# Design review of an antibody Fv against YcfA

A helix-borne glutamate, next to a short stretch of β-sheet, marks the site this Fv addresses on YcfA, a putative RNA binding protein of the HicA-like mRNA interferase family from Alphaproteobacteria.

Target sequence: MRIYLHPILALAQRRAYLYAHNHTGAPRVETNSRKIIKRLEQDGFVLVKVTGSHHKFRKGDRTVTIPHPKKDLPLGTVRNIHKQAGWL

Starting design: VH: EVQLVESGGGLVQPGGSLRLSCAASGYDFNLGYMHWVRQAPGKGLEWVGMISPLFGTTRFNPNFKDRFTISADTSKNTAYLQMNSLRAEDTAVYYCATPSPGEPFLAYWGQGTLVTVSS VL: DIQMTQSPSSLSASVGDRVTITCKSSQSLGYKSNGKNDLAWYQQKPGKAPKLLIYWASKLQSGVPSRFSGSGSGTDFTLTISSLQPEDFATYYCQQFYSQPYTFGQGTKVEIK

Predicted complex (target, then binder):
């Protein structure tokens, strides 16, 4: 399914639209914790602390905490991780 | 108690390849990053790159990305530096180094292994 | 890439002297969130691996004598040896960990006068 992006949507609204609509057609949101962590590390984040399942990554002033291992993270958790990483 | 032991250095001709090993012990290899740092004779330190052993993610100084690769074998607690298309300017002592948990700074170093690239 | 510039490149000093080495970065190494600076200092003697002395710009690594101190923030950092000892004749390097690639300064050689 082609995702239609209305050209007048604000950048923040467009990002939210793409994130939410991955459930309806071409799901592009990665929910696997191992794959998300690989993306964090490729973006220059480094692991600085592990407490139980929670893995804390840092890049500059950004800190991202992600539960690991998780086959499928809840979508709200994934969205928060993207916000913390600056991917929105 | 952290110990890092590099091996695999030696004499190699220009255009050749060499694989260095870094055997690690005394800490959780999966929770540490492994870095490679080199030092040409009489010169300063140069960061080569790093690997996340648990996730396999590598990061490189752009000067080396196309010729060098870093890998790890978590079952052997060993990191590797594969060097290809070697040049005379790659002659250096190669160190592996790892930070303390929760810190990015390189607290533990091996003693280095010498790579000489010469005709 | 963040460039790290040390000065001086070399210096000669006598035992007991106060020695100051500077390291300047091309970008700030300070985090807004906690004020910490991603800068380390290393000591290296001939034929040996580098040894971590100072981390977070000012924190003394375990086992390092208290005559070593680090200071500075943002782009300007200083390593000070308050009273130089015979075992302190070495080359000193700064390194930033703020942004990859994690670059070093070019080194400062401290020699006996």
């Amino acid at each position: 399914m082609r995702i239609y992006l209305h050209p007048i949507l604000a950048l923040a609204q467009r990002r939210a639209y793409l994130y939410a609509h991955n459930h309806t057609g071409a799901p592009r949101v990665e929910t696997n914790s191992r794959k998300i962590i690989k993306r964090l590390e490729q973006d220059g984040f480094v692991l600085v602390k592990v407490t139980g399942s929670h893995h804390k990554f840092r890049k500059g002033d950004r800190t991202v905490t992600i539960p690991h291992p998780k086959k499928d993270l809840p979508l709200g958790t994934v969205r928060n991780i993207h916000k913390q990483a600056g991917w929105l | 108690e952290v110990q890092l032991v590099e091996s695999g250095g030696g004499l190699v001709q220009p255009g050749g390849s060499l694989r260095l090993s870094c055997a690690a012990s005394g800490y959780d290899f999966n929770l540490g990053y492994m870095h490679w740092v080199r030092q040409a004779p009489g010169k300063g330190l140069e960061w080569v790159g790093m690997i996340s052993p648990l996730f396999g993610t590598t990061r490189f100084n752009p000067n080396f990305k196309d010729r060098f690769t870093i890998s790890a074998d978590t079952s052997k607690n060993t990191a590797y530096l594969q060097m290809n298309s070697l040049r005379a300017e790659d002659t250096a002592v190669y160190y592996c180094a790892t930070p303390s948990p929760g810190e990015p700074f390189l607290a533990y170093w091996g003693q280095g292994t010498l790579v000489t690239v010469s005709s | 890439d963040i460039q790290m510039t040390q000065s001086p490149s070399s210096l000669s000093a006598s035992v007991g002297d106060r020695v100051t080495i500077t390291c300047k970065s091309s970008q700030s190494l300070g985090y807004k969130s906690n004020g910490k600076n991603d800068l380390a200092w290393y000591q290296q003697k001939p034929g040996k691996a580098p040894k971590l002395l100072i981390y977070w710009a000012s924190k003394l690594q375990s086992g390092v004598p208290s005559r070593f101190s680090g200071s500075g923030s943002g782009t300007d950092f200083t390593l000070t040896i308050s009273s130089l000892q015979p075992e302190d004749f070495a080359t000193y390097y700064c390194q930033q960990f703020y942004s990859q690639p994690y670059t070093f300064g070019q080194g400062t050689k401290v020699e006996i006068k």

All structures and binding effects here come from computed models of the complex, not from measurement. Binder residues carry HC or LC for the heavy or light chain, unlabelled residues are the target's, and numbering runs sequentially along each chain.

At the start, HC Y33, HC S52 and HC T57 hydrogen-bond to that glutamate, E41, while the light chain lies against the G60–D61 loop.

1. The first candidate combines HC S52D, HC F55E, HC R59Q and LC Y98N. HC S52 bonds to E41, HC F55 lies against R34, I37, E41 and H68, HC R59 holds Q42, and LC Y98 covers G60. Given these substitutions, the binder is predicted to bind far worse. No reliable pose emerges, plausibly because the new carboxylates repel E41.

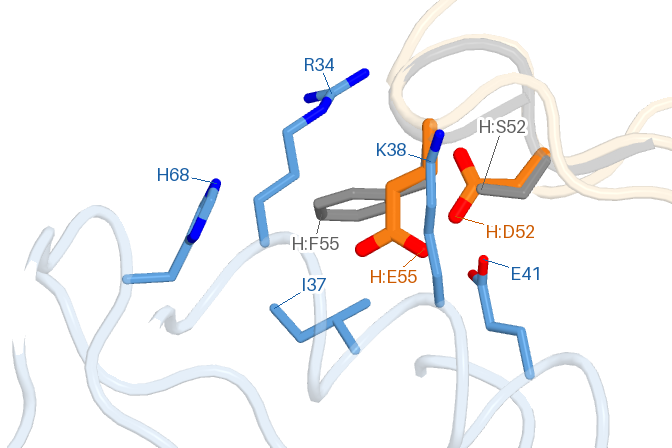
HC F55E and HC S52D overlaid on the earlier pose near R34, I37 and E41, with old side chains gray, new ones orange and target residues blue. Each close-up shows one of several predicted models, with close polar atoms joined by dashes; some don't hold up in repeat predictions, and the text doesn't count them.

2. HC G102D replaces a glycine that grazes V48. Modeling suggests that the binder gains affinity, and the substitution is carried forward. The aspartate only brushes V48 and K49, so contacts explain little, though attraction to the lysine may help.

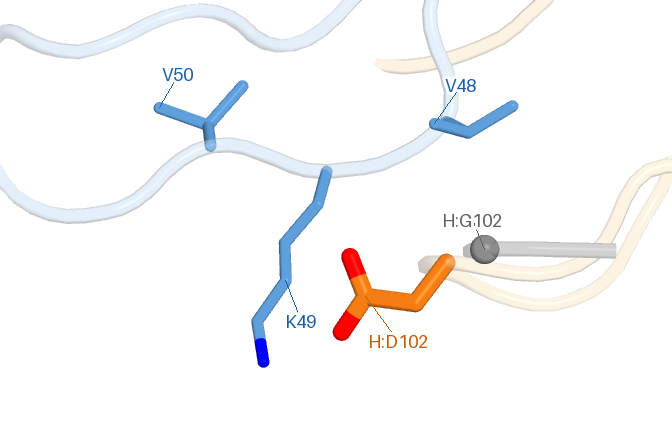
HC G102D beside V48, K49 and V50.

3. HC E103G comes with LC K32S, LC Q100L and LC Y102F. HC E103 has no steady partner, the LC K32 backbone bonds to D61, and the other two skim V46. Assuming the binder acquires all four, the complex is expected to be far less stable. The model cannot place it reliably, leaving the cause open.

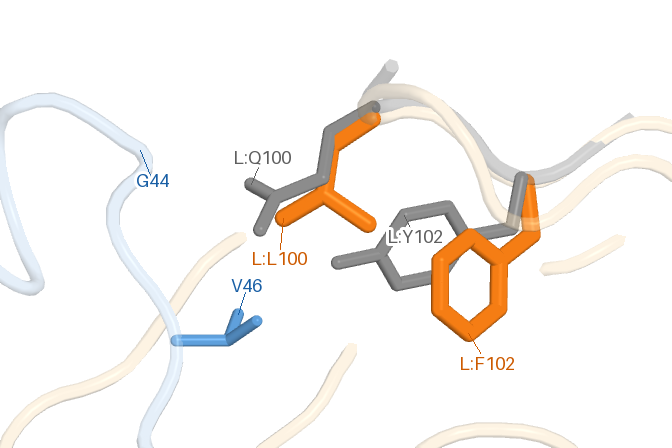
LC Q100L and LC Y102F overlaid on the earlier pose near G44 and V46.

4. LC Q100M changes a glutamine in light contact with G44 and V46. Under this substitution, predicted affinity moves downward. Methionine finds no lasting partner, LC Y31 leaves R58, and LC K32 loses its backbone bond to D61. New packing elsewhere apparently fails to compensate.

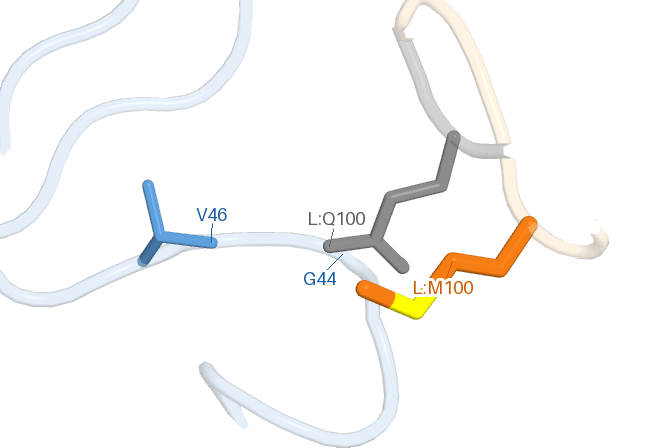
LC Q100M beside G44 and V46.

5. HC F55L and LC Y31N remove aromatic rings, the first from the E41 helix and the second from R58, G60 and D61. If given both, the binder is expected to bind far worse. Its pose is uncertain, but the smaller side chains may cover these surfaces poorly.

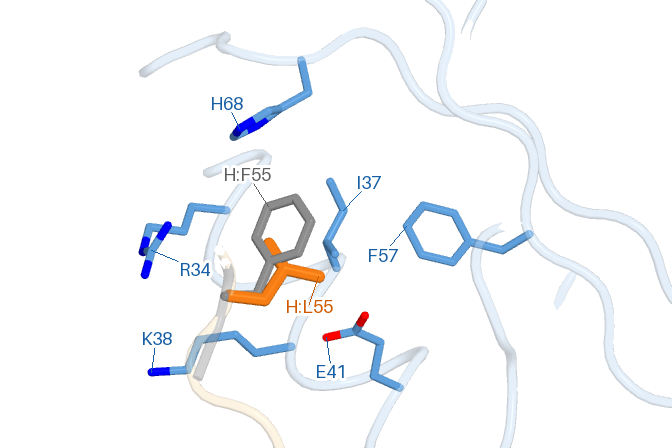
HC F55L overlaid on the earlier pose near R34, I37, E41 and H68.

6. LC Y98W enlarges the ring resting on G60. Modeling suggests a large loss of affinity. Tryptophan still covers G60 and also reaches D61, so the contacts do not explain the drop.

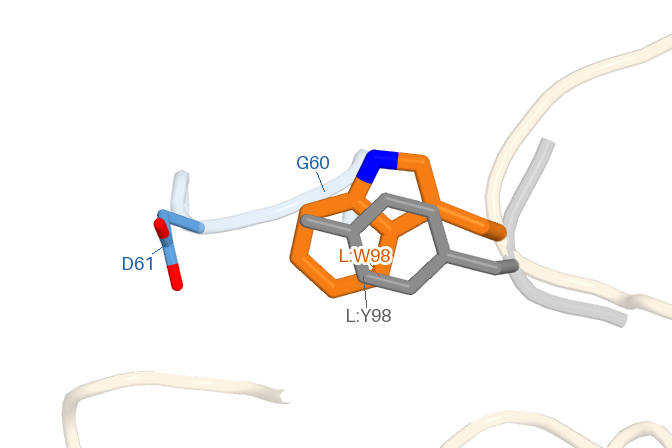
LC Y98W beside G60 and D61.

7. HC S52V, HC F55Y and LC Y102F alter a serine bonded to E41, the ring on the helix and a tyrosine skimming V46. Assuming these changes, the modelled complex is far less stable, with no dependable pose. Valine lacks the hydroxyl that serves E41, which is one possible cause.

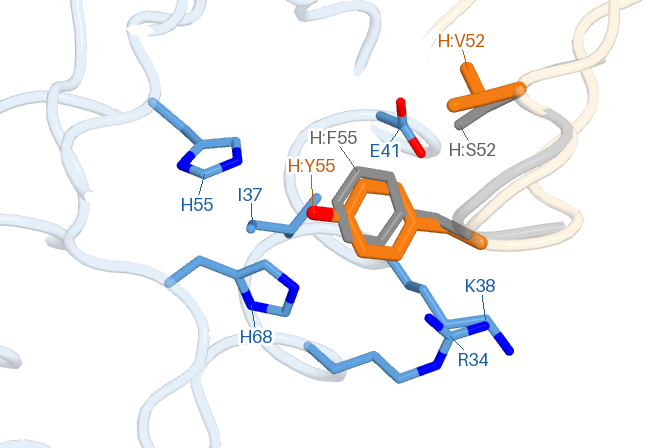
HC F55Y and HC S52V overlaid on the earlier pose near R34, E41 and H68.

8. HC Y33R replaces a tyrosine that hydrogen-bonds to E41 and the L47 backbone while lying against E41, V46 and L47. Under this substitution alone, predicted affinity falls steeply and no clear pose remains. Arginine complements the charge of E41, but probably cannot replace a rigid ring that both covers the strand and positions a hydroxyl.

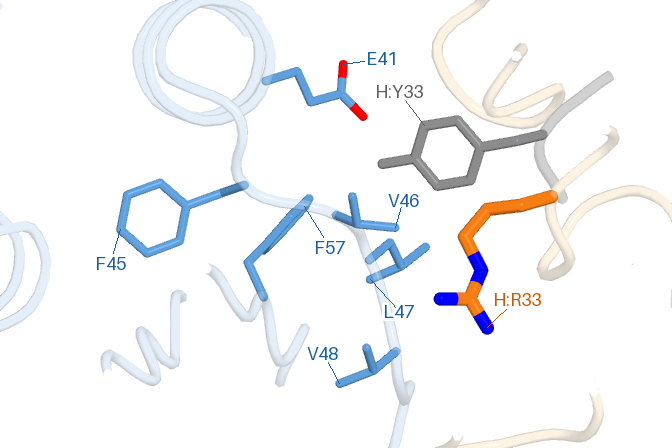
HC Y33R beside E41, V46 and L47.

9. HC L54E and HC P99R change a leucine whose backbone bonds to R34 and a proline without steady contact. Given the pair, the binder is predicted to bind better, and both are kept. The glutamate adds a salt bridge to R34, the arginine bonds to the L47 backbone, and LC Y98 gains a bond to D61. Either substitution could account for the gain, since each supplies a polar partner that the old side chain could not.

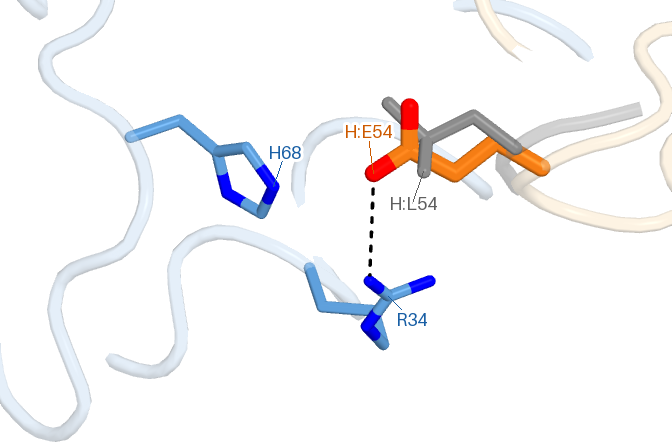
HC L54E beside R34 and H68.

10. HC P53I and HC F105A, at positions without steady contact, join LC Y98W and LC Q100L. LC Y98 touches G60 and bonds to D61, while LC Q100 bonds to the G44 backbone. Modeling suggests a gain in affinity, making this the best design so far. Tryptophan covers G60 and D61 and now forms a backbone-to-backbone bond with G60, while leucine rests on G44 and V46. Since LC Y98W alone fares badly in candidate 6, its value seems to depend on the surrounding sequence.

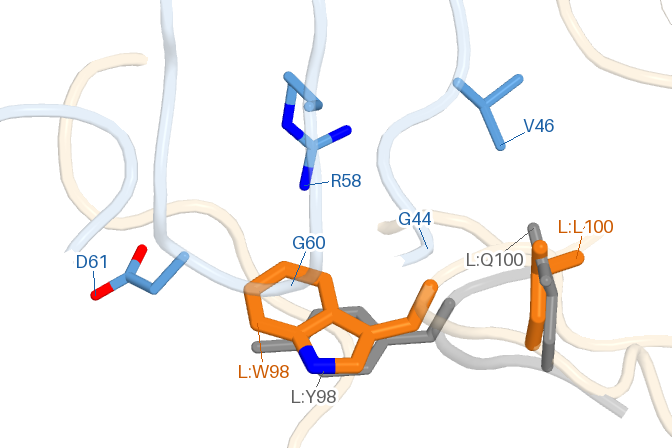
LC Y98W and LC Q100L beside G44, V46, G60 and D61.

11. HC Y33W and HC R59Y replace residues bonded to the side chain and backbone of E41, respectively. Assuming the binder acquires both, the complex is predicted to be far less stable. Tryptophan keeps the L47 backbone bond and tyrosine meets F45 and V46, but both positions release E41, as does HC S52. The bulky rings seem to shift the heavy chain away from the helix.

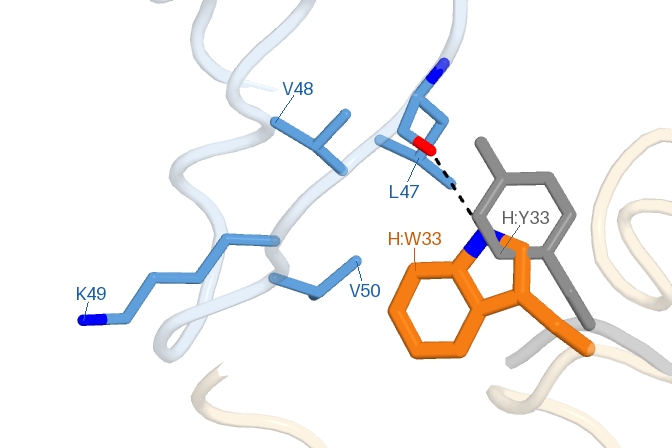
HC Y33W near L47, V48 and K49, with the old binder overlaid on the new pose.

12. HC P101N changes a proline that grazes V48. Under this substitution, computed affinity hardly moves, and the candidate is not kept. Asparagine touches V48 just as lightly, suggesting a peripheral position.

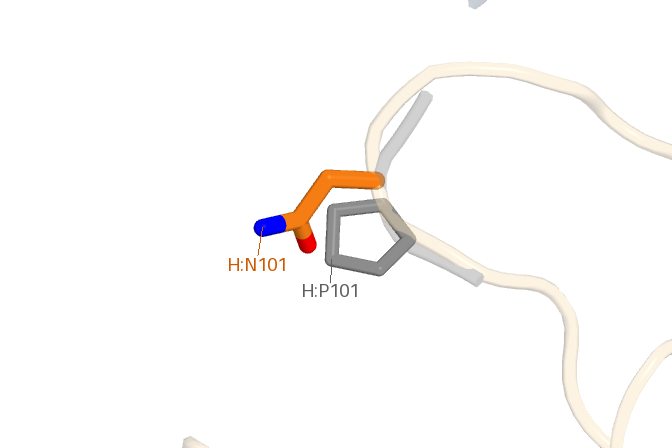
Close-up of HC P101N.

13. LC A57G trims a residue with no lasting target contact. Given it, the binder is expected to bind about as before, and alanine stays. Glycine also has no partner, which probably explains the indifference.

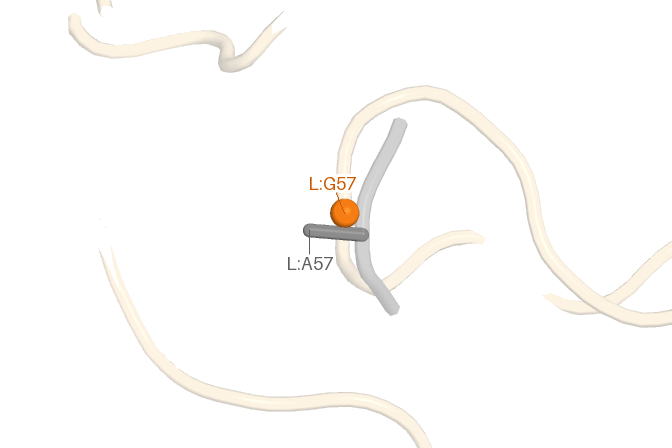
Close-up of LC A57G.

14. HC P101N returns with LC K32S and LC S33R. The proline grazes V48, the lysine forms a salt bridge with D61, and the serine has no steady partner. Modeling suggests that the binder gains affinity, and all three are carried forward. LC S32 hydrogen-bonds to D61 through both backbone and side chain, and LC R33 lies against T63. As HC P101N alone is neutral, the light-chain pair is the likelier source, perhaps because a short hydroxyl fits D61 more closely than a flexible lysine.

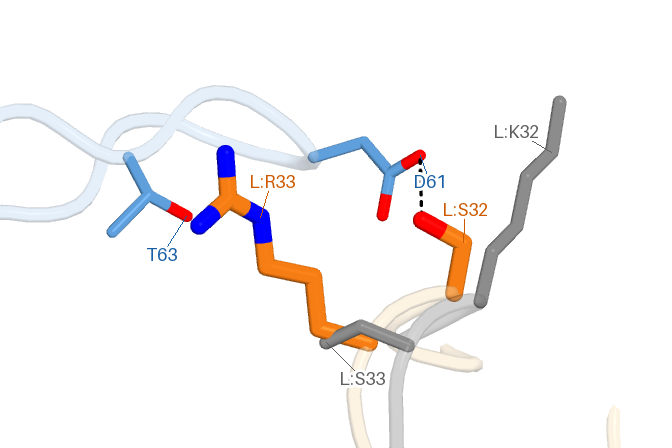
LC K32S and LC S33R beside D61 and T63.

15. HC F55Y, HC R99G, LC R33E and LC W98H alter contacts with the helix, the L47 backbone, T63 and the G60–D61 loop, respectively. Under these substitutions, predicted affinity drops sharply. Tyrosine bonds to H68 but leaves E41, glycine loses L47, glutamate only skims T63, and histidine keeps G60 without D61. These losses probably add up.

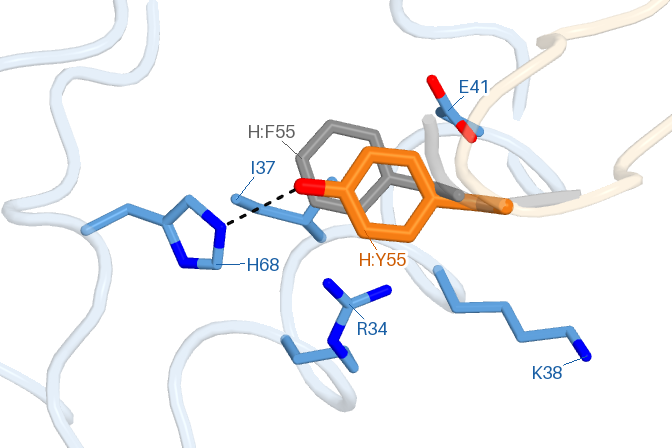
HC F55Y beside R34, I37, E41 and H68.

16. LC R33S, LC N34D and LC Y102W replace the arginine on T63, an asparagine without steady contact and the tyrosine skimming V46. Given all three, the binder is predicted to bind far worse. The aspartate forms a salt bridge with R58, but contact with T63 fades and HC Y33 loses V46 and its L47 backbone bond. The looser hold on the sheet likely outweighs the new charge pair.

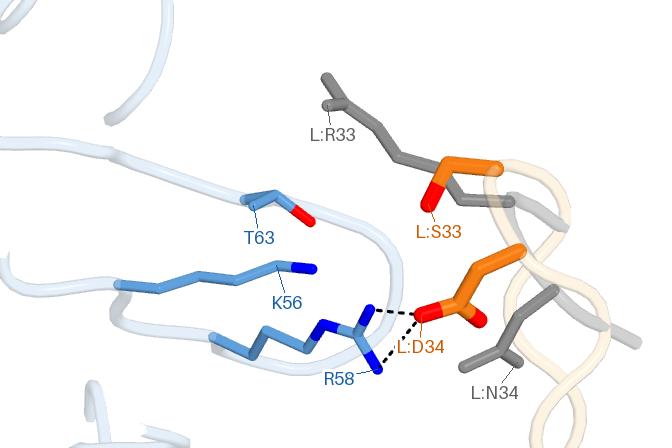
LC N34D and LC R33S beside K56, R58 and T63.

17. HC S52K, HC T58M and LC Y102T change the serine bonded to E41 and residues that brush Q42 and V46. Modeling suggests a large loss of affinity, without a trustworthy pose. Lysine may be too long for the space beside E41, despite its complementary charge.

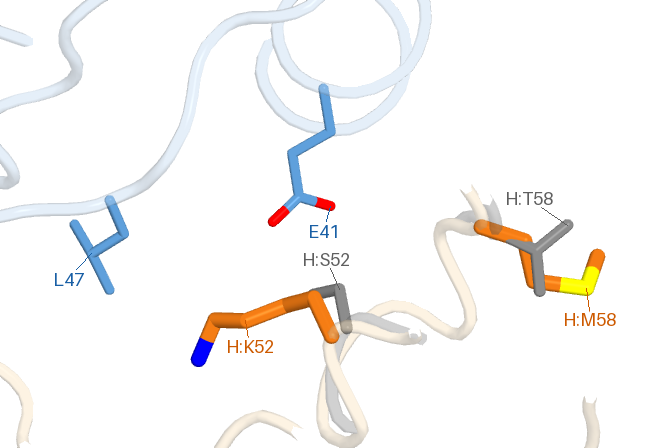
HC S52K and HC T58M overlaid on the earlier pose near E41 and L47.

18. HC G56D and LC R33S replace a glycine without steady contact and the arginine on T63. Assuming both, the complex is expected to be less stable. The aspartate grazes K38 and the HC F55 backbone bonds to that lysine, but the serine misses T63 and HC R59 releases the E41 backbone. Either loss could be responsible.

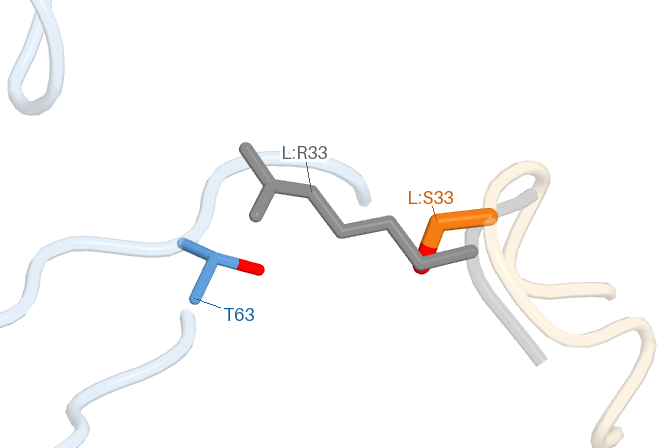
LC R33S beside T63.

The best design overall is candidate 14, which has a confidently modelled interface and is predicted to bind far better than the start. It carries P53I, L54E, P99R, P101N, G102D and F105A on HC, and K32S, S33R, Y98W and Q100L on LC.

Final design: VH: EVQLVESGGGLVQPGGSLRLSCAASGYDFNLGYMHWVRQAPGKGLEWVGMISIEFGTTRFNPNFKDRFTISADTSKNTAYLQMNSLRAEDTAVYYCATRSNDEPALAYWGQGTLVTVSS VL: DIQMTQSPSSLSASVGDRVTITCKSSQSLGYSRNGKNDLAWYQQKPGKAPKLLIYWASKLQSGVPSRFSGSGSGTDFTLTISSLQPEDFATYYCQQFWSLPYTFGQGTKVEIK

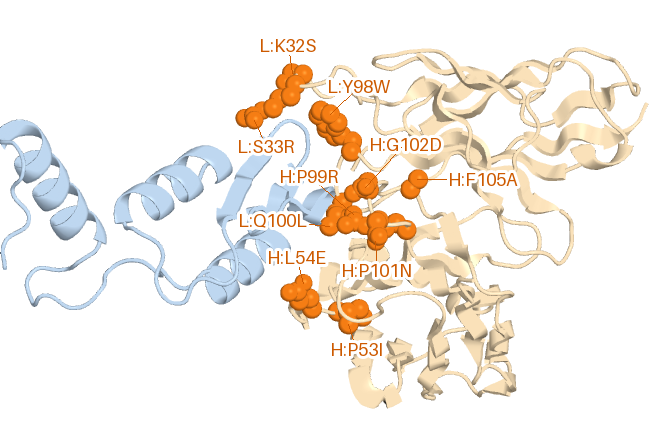
The final complex, with the target pale blue, the binder pale orange and side chains that differ from the start as orange spheres.

On the helix, the predictions favor surrounding E41 with neutral hydroxyls from HC Y33, HC S52 and HC T57, with HC R59 on its backbone and the HC F55 ring alongside. HC E54 holds R34 through its own backbone, although their salt bridge does not persist in the final model. On the adjacent strand, the models favor hydrogen bonds to the L47 backbone from HC Y33 and HC R99, and a nonpolar LC L100 against V46. Around the G60–D61 loop, they favor aromatic LC Y31 and LC W98, a small hydroxyl at LC S32, the long LC R33 reaching T63, and acidic LC D38 paired with R58.

The predictions argue against replacing HC Y33, even with an arginine or a larger ring. Every candidate that changes HC S52, HC F55 or LC R33 also fares worse, though none isolates those positions. The models favor keeping this core intact, adding contacts at its edges only where existing ones survive, and judging substitutions such as LC Y98W together with the sequence around them.